The target is a putative Se/S carrier protein-like domain-containing protein from Eubacterium.

Target sequence: MKEQDYYLLTFANTHAAMMAEGILKGLFEITIIPTLREISAGCGISIAIKALDIENVLKQLKTAKFDEALMDTYAVHHRDGKICPEPVCSK

Starting nanobody, numbered sequentially along the chain: QVQLQESGGGLVQAGGSLRLSCAASGSISSFLSVGWYRQAPGKQRELVAVILDGEPKYADSVKGRFTISRDNAKNTVYLQMDSLRPEDTAVYYCNAVPDYYTLPKYWGQGTQVTVSS

Backbone model:
């Protein structure tokens, strides 16, 4: 059985990560964590997003004109005691 | 289950210094993140400083003035606050995220920092 526990936003650099955090704080429950080792890109800062919130989070980033070229999105699943991030097509 | 307890808050004049401590019941070296947030009256809670996989990260408003550190043997995280300003007045909360699975977040009860002009 496949379970998706959350989405992970990853960023090209620290400035982008902190800008995204500033846009989303107070609007959504977000969690700042290190980028998963299974993801080999970016600045090491990630924002974890509840699955129910991801659509609205992405809409909020677009509304705030965040440069989405600086960001990638991953769906994170737990399988057989392992964490499995899978890329999501960005827009 | 992680328990967090802050201490070290108080009243200080602008330009002064304080050191906050957060004692944790778990091994902080294994946590994904551990750090400090603050909330001023009427404002949203905001990130101050966090250790992510051993690397300190800071909000721009505190860079160069605050230093986060940890003592793994004592399971304690510190926030050294120098050159304090009245705008730093807030309740400061310790926060920890132990693992990736359910992303549990644990918060302390908070410690008040008041910076007078």

Every structure and binding outcome here is a computed prediction, and none has been measured.

## Mutant 1: L52W/D53I

In CDR2, Leu52 lies against target Ile32, Ile33, Pro34 and Ile45, and Asp53 touches Pro34. The pair of swaps brings a large predicted loss in binding, with no reliable pose. Tryptophan may be too bulky here, though Ile53 could share the blame.

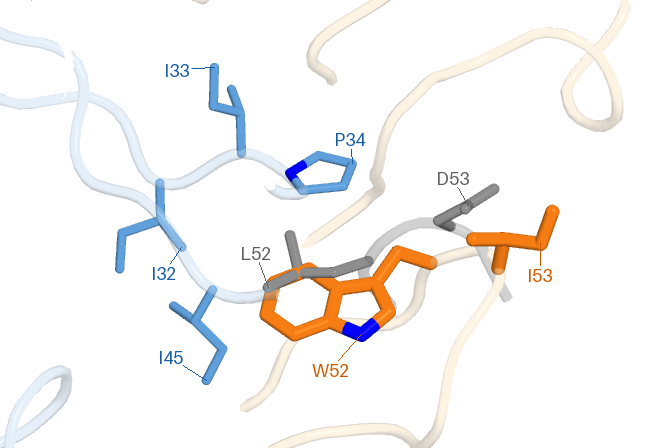
L52W/D53I overlaid on the template's pose near target Ile32, Ile33, Pro34 and Ile45, with old side chains gray, new ones orange and target residues blue. Here and below, any dashes link polar atoms that lie close in one sampled model; some don't hold up in repeat predictions, and the text doesn't count them.

## Mutant 2: V97I/L103R

In CDR3, Val97 meets target Thr31, while Leu103 rests on Tyr6 and Ile33. The predicted loss is large, and the complex cannot be modelled confidently. A charged arginine plausibly suits this hydrophobic patch poorly, but its effect is not isolated.

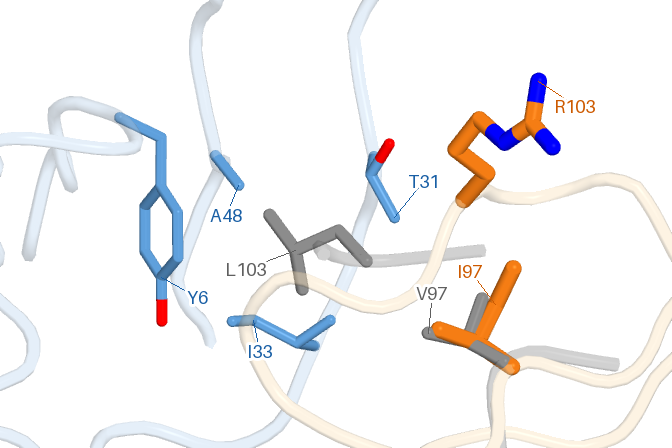
V97I/L103R overlaid on the template's pose beside target Tyr6, Thr31, Ile33 and Ala48.

## Mutant 3: L52A/Y58I

Leu52 covers target Ile32 through Pro34 and Ile45; Tyr58 only grazes Met18. This mutant gives a predicted loss. Ala52 reaches just Pro34, binder Asp53 loses that proline, and Ile58 stays peripheral. New contacts from binder Leu47 and Val50 apparently do not compensate.

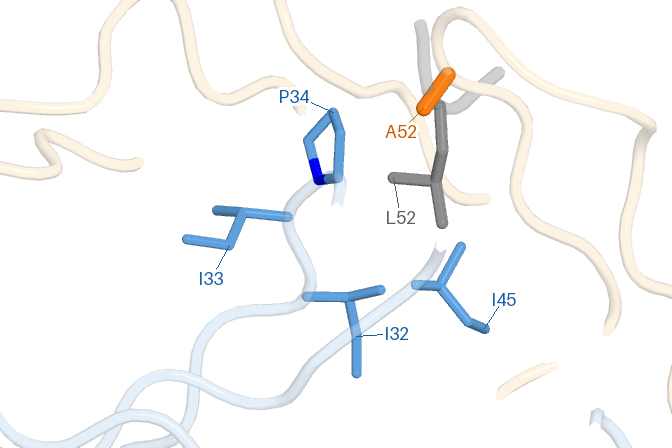
L52A beside target Ile32, Ile33, Pro34 and Ile45.

## Mutant 4: L52I/Y100P

Leu52 changes alongside CDR3 Tyr100, which touches target Ile33, Leu36 and Ile83 and hydrogen-bonds to the Pro34 backbone. A predicted loss follows. Ile52 gives up Ile45, while Pro100 keeps only Ile83 and a backbone bond to Tyr6. Thinner hydrophobic coverage is the likely cause.

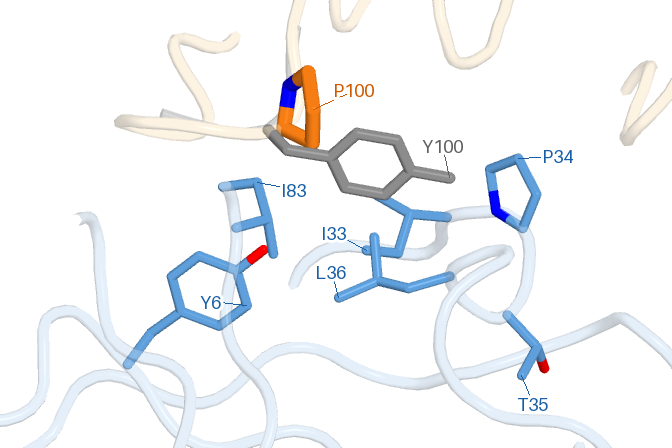
Y100P among target Tyr6, Ile33, Pro34, Leu36 and Ile83.

## Mutant 5: K57Y/Y58R

In CDR2, Lys57 leans on target Ile45, and Tyr58 skims Met18. The outcome is a predicted gain, making this the template. Tyr57 spans target Thr14 and Ile45, and framework Glu46 adds packing against Lys25. Since Arg58 remains marginal, the broad ring at 57 seems the likelier contributor.

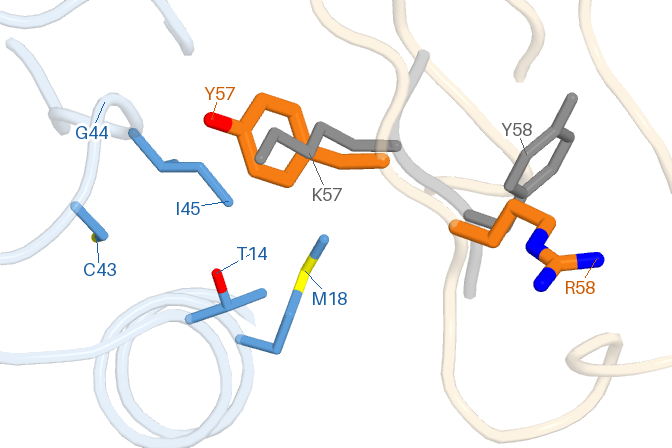
K57Y/Y58R near target Thr14, Met18, Cys43, Gly44 and Ile45.

## Mutant 6: S33T/L52A/R58Y

CDR1 Ser33 hydrogen-bonds to the backbone of target Ile32, Leu52 sits on the surrounding hydrophobic patch, and Arg58 brushes Met18. Together the swaps yield a predicted gain and carry forward, restoring Tyr58.

Thr33 retains the bond and adds contact with target Ile33 and Pro34, while Ala52 touches only Pro34. Binder Tyr57 extends to Gly44, and Asp60 bonds to His15. Threonine's methyl may cover some of the surface leucine vacates, which could explain why L52A fares differently than in mutant 3.

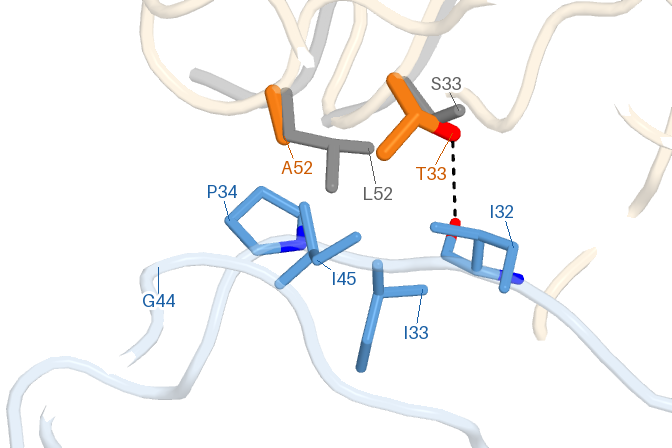
S33T/L52A beside target Ile32, Ile33, Pro34, Gly44 and Ile45.

## Mutant 7: L32I/Y57S

CDR1 Leu32 touches target Pro34, and Tyr57 covers Thr14, Gly44 and Ile45. Predicted binding is about level, so the template stays. Binder Ile32 adds target Ile33, but Ser57 hardly reaches the target and Thr33 loses its packing. The contacts do not explain why this costs so little.

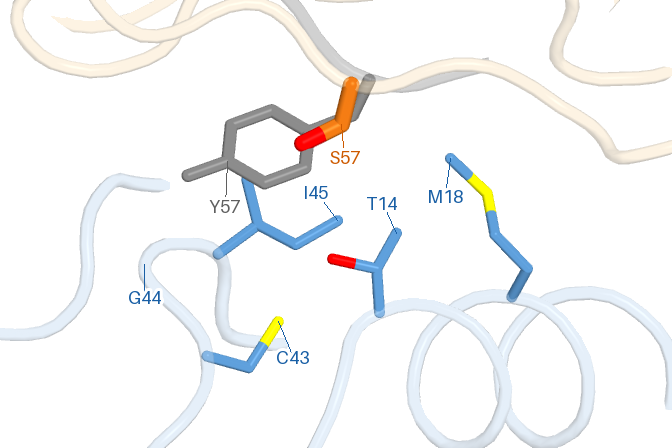
Y57S near target Thr14, Met18, Cys43, Gly44 and Ile45.

## Mutant 8: T33I/Y57K

Thr33 bonds to the target's Ile32 backbone and nestles against Ile33 and Pro34; Tyr57 lies over Thr14, Gly44 and Ile45. The mutant suffers a large predicted loss and has no dependable pose. Lysine at 57 was tolerated in the starting design, so suspicion falls on the larger, hydroxyl-free side chain at 33.

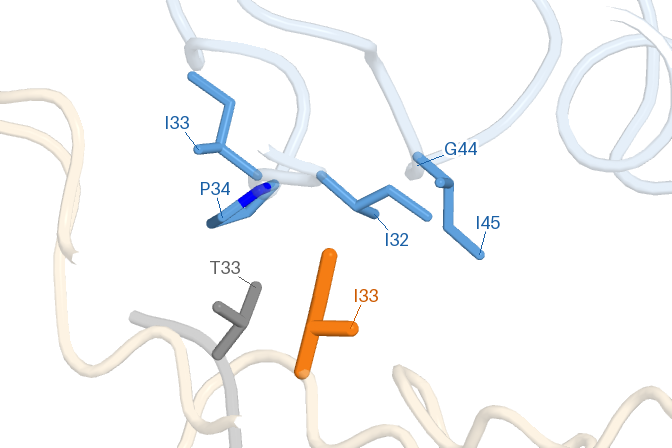
T33I beside target Ile32, Ile33, Pro34, Gly44 and Ile45.

## Mutant 9: P98G/L103M

In CDR3, Pro98 has no consistent target contact, and Leu103 touches target Tyr6 and Ile33. A predicted gain makes this the new template.

Met103 keeps both partners and adds Thr31 and Ala48, probably because its long, flexible chain follows the strand surface. Gly98 has no lasting contact but may relax the loop. Binder Val50 gains target Ile45, and Arg45 forms a backbone bond to Lys25 as Glu46 loses its salt bridge there.

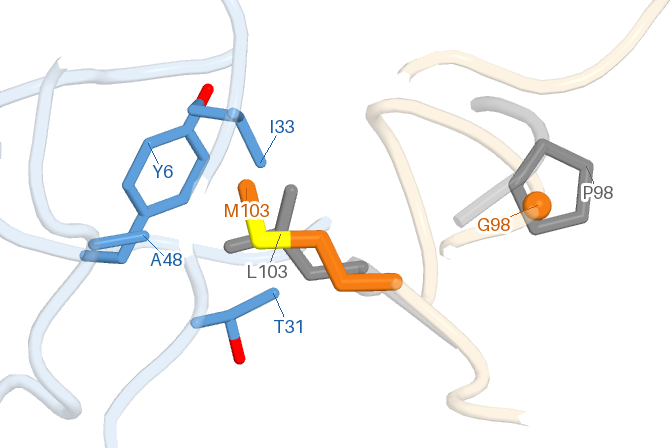
P98G/L103M with target Tyr6, Thr31, Ile33 and Ala48.

## Mutant 10: T33D/V50P

Thr33 holds the backbone of target Ile32, and CDR2 Val50 touches Ile45. These swaps produce a large predicted loss. Asp33 touches target Ile33 without the hydrogen bond, and Pro50 meets Pro34 instead of Ile45. A carboxylate probably fits this nonpolar spot badly, and proline may distort the binder's strand.

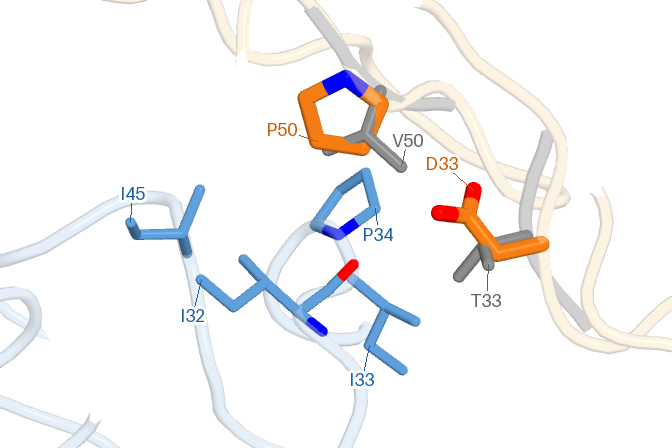
T33D/V50P near target Ile32, Ile33, Pro34 and Ile45, with the old binder overlaid on the new pose.

## Mutant 11: Y57N/Y100V/M103K

Tyr57 covers target Thr14 and Cys43 through Ile45; Tyr100 meets Ile33, Leu36 and Ile83; Met103 spans Tyr6, Thr31, Ile33 and Ala48. The predicted loss is large. Asn57 bonds to Thr14 and keeps Ile45, but Val100 abandons Leu36 and Ile83. Lys103 leaves its patch for Glu29, close to the like charge of target Lys50. Lost packing and repulsion may both contribute.

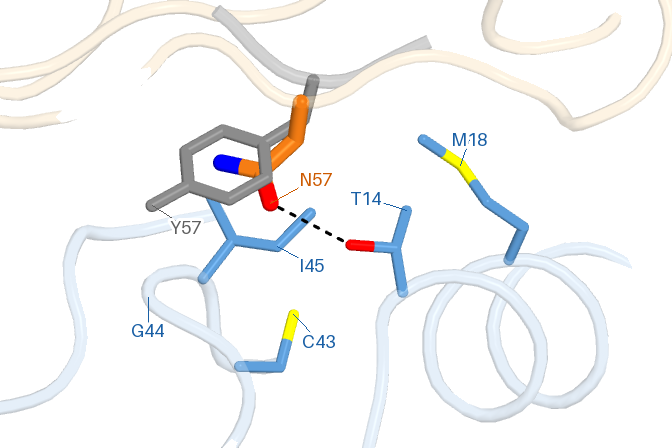
Y57N near target Thr14, Met18, Cys43, Gly44 and Ile45.

## Mutant 12: L32Y/D53S/Y57L

Leu32 and Asp53 both touch target Pro34, with Leu32 also on Ile33, while Tyr57 lies between Thr14 and Ile45. A large predicted loss results. Tyr32 and Ser53 largely let go of Pro34, and Leu57 turns toward Ala17 and Met18 while keeping Ile45. Binder Thr33, Arg45 and Asp60 lose their hydrogen bonds, suggesting a poorer fit across the interface.

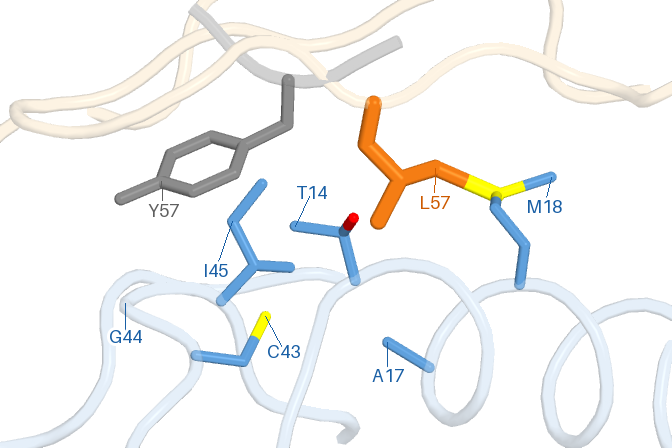
Y57L among target Thr14, Ala17, Met18, Gly44 and Ile45.

## Mutant 13: T33A/A52V

Thr33 bonds to target Ile32 and touches Ile33 and Pro34; Ala52 meets only Pro34. This time there is a predicted loss. Val52 gains Ile45 as binder Val50 loses it, and Ala33 scarcely reaches Ile32. The extra bulk at 52 apparently cannot replace threonine's hydroxyl and packing.

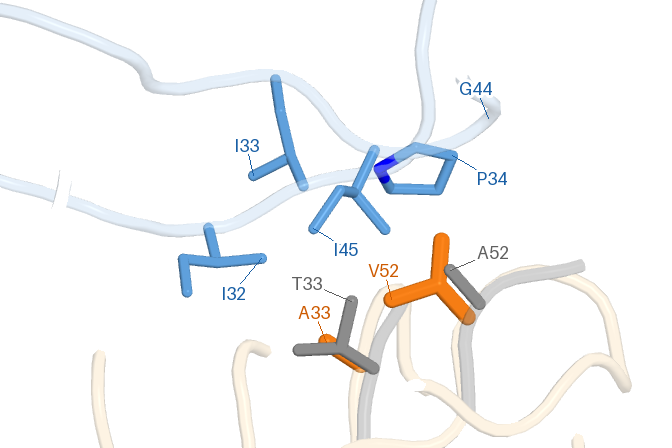
T33A/A52V beside target Ile32, Ile33, Pro34, Gly44 and Ile45.

## Mutant 14: T33G/Y101R

Thr33 sits on target Ile32 through Pro34, and CDR3 Tyr101 touches His78. The prediction is a large loss. The binder shifts, Gly33 only skims target Ile33, and Arg101 finds no stable partner. Binder Leu32 also leaves Ile33 and Pro34, as might happen if Thr33 normally holds CDR1 in register.

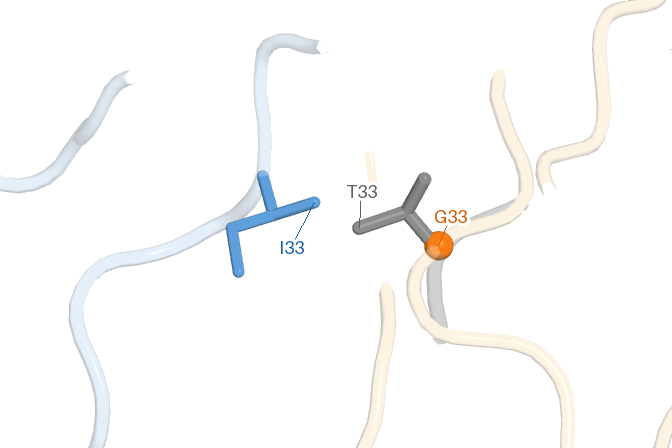
T33G beside target Ile33, with the old binder overlaid on the new pose.

## Mutant 15: Y101R/K105Q

Tyr101 rests on target His78, while CDR3 Lys105 bonds to the Ile30 backbone and touches Thr31. Predicted binding is essentially unchanged, and the template stands. Gln105 preserves both contacts and adds a bond to Thr31, so charge seems unnecessary there. Arg101 only brushes target Gln4; its tolerance here points to T33G as the main problem in mutant 14.

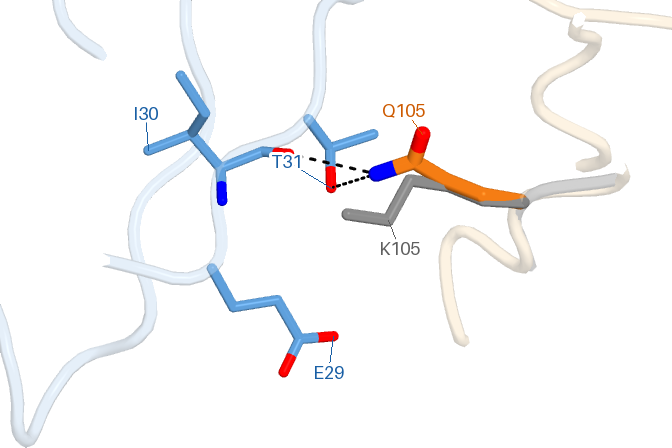
K105Q beside target Glu29, Ile30 and Thr31.

## Mutant 16: L32I/V50A

Leu32 lies on target Ile33 and Pro34, and Val50 on Ile45. Neither a gain nor a loss is predicted, and the swaps are not kept. Isoleucine preserves leucine's contacts, Ala50 loses Ile45, and binder Thr33 shifts its packing to target Ile32. The Val50 contact appears dispensable.

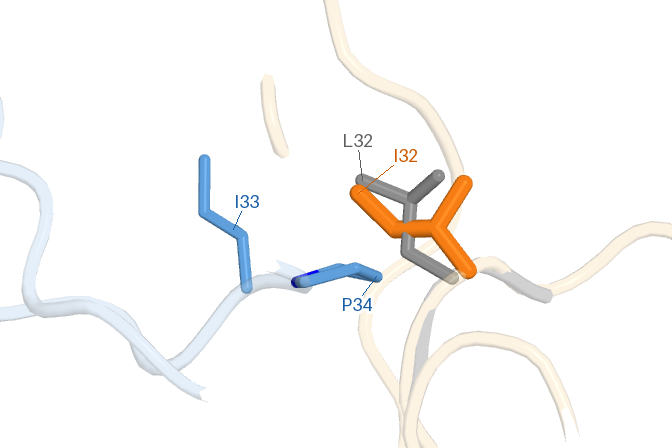
L32I beside target Ile33 and Pro34.

## What this target wants

The best design is mutant 9, which carries S33T/L52A/K57Y/P98G/L103M and shows a large predicted gain over the start, with a confidently modelled interface.

Final sequence: QVQLQESGGGLVQAGGSLRLSCAASGSISSFLTVGWYRQAPGKQRELVAVIADGEPYYADSVKGRFTISRDNAKNTVYLQMDSLRPEDTAVYYCNAVGDYYTMPKYWGQGTQVTVSS

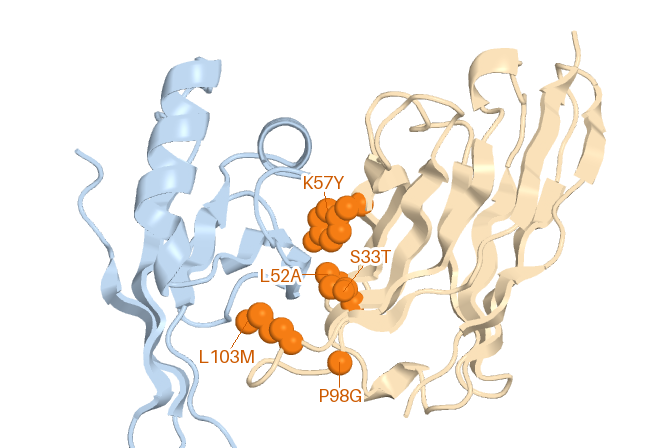
The final complex, with the target pale blue, the binder pale orange and side chains that differ from the start as orange spheres.

The predictions favor a binder that covers the target's hydrophobic strand from Thr31 to Pro34 and hydrogen-bonds to its backbone. Binder position 33 prefers a small hydroxyl side chain, with threonine supplying both bond and packing. Alanine suits 52 when Thr33 accompanies it, and leucine or isoleucine suits 32.

In CDR3, the favored designs have tyrosine at 100, reaching target Leu36 and Ile83, and a flexible hydrophobic methionine at 103, paired with Gly98. Lysine or glutamine at 105 can bond to the target's Ile30 backbone. Tyrosine at 57 spreads over target Thr14 and Cys43 through Ile45, although serine is tolerated alongside L32I. Positions 50 and 101 also allow some variation.

Losses accompany removal of the hydroxyl at 33, positive charge at 103, smaller residues at 100, large aromatics at 32 or 52, and proline at 50. Those are the swaps to avoid, with the caution that each was tested only alongside others.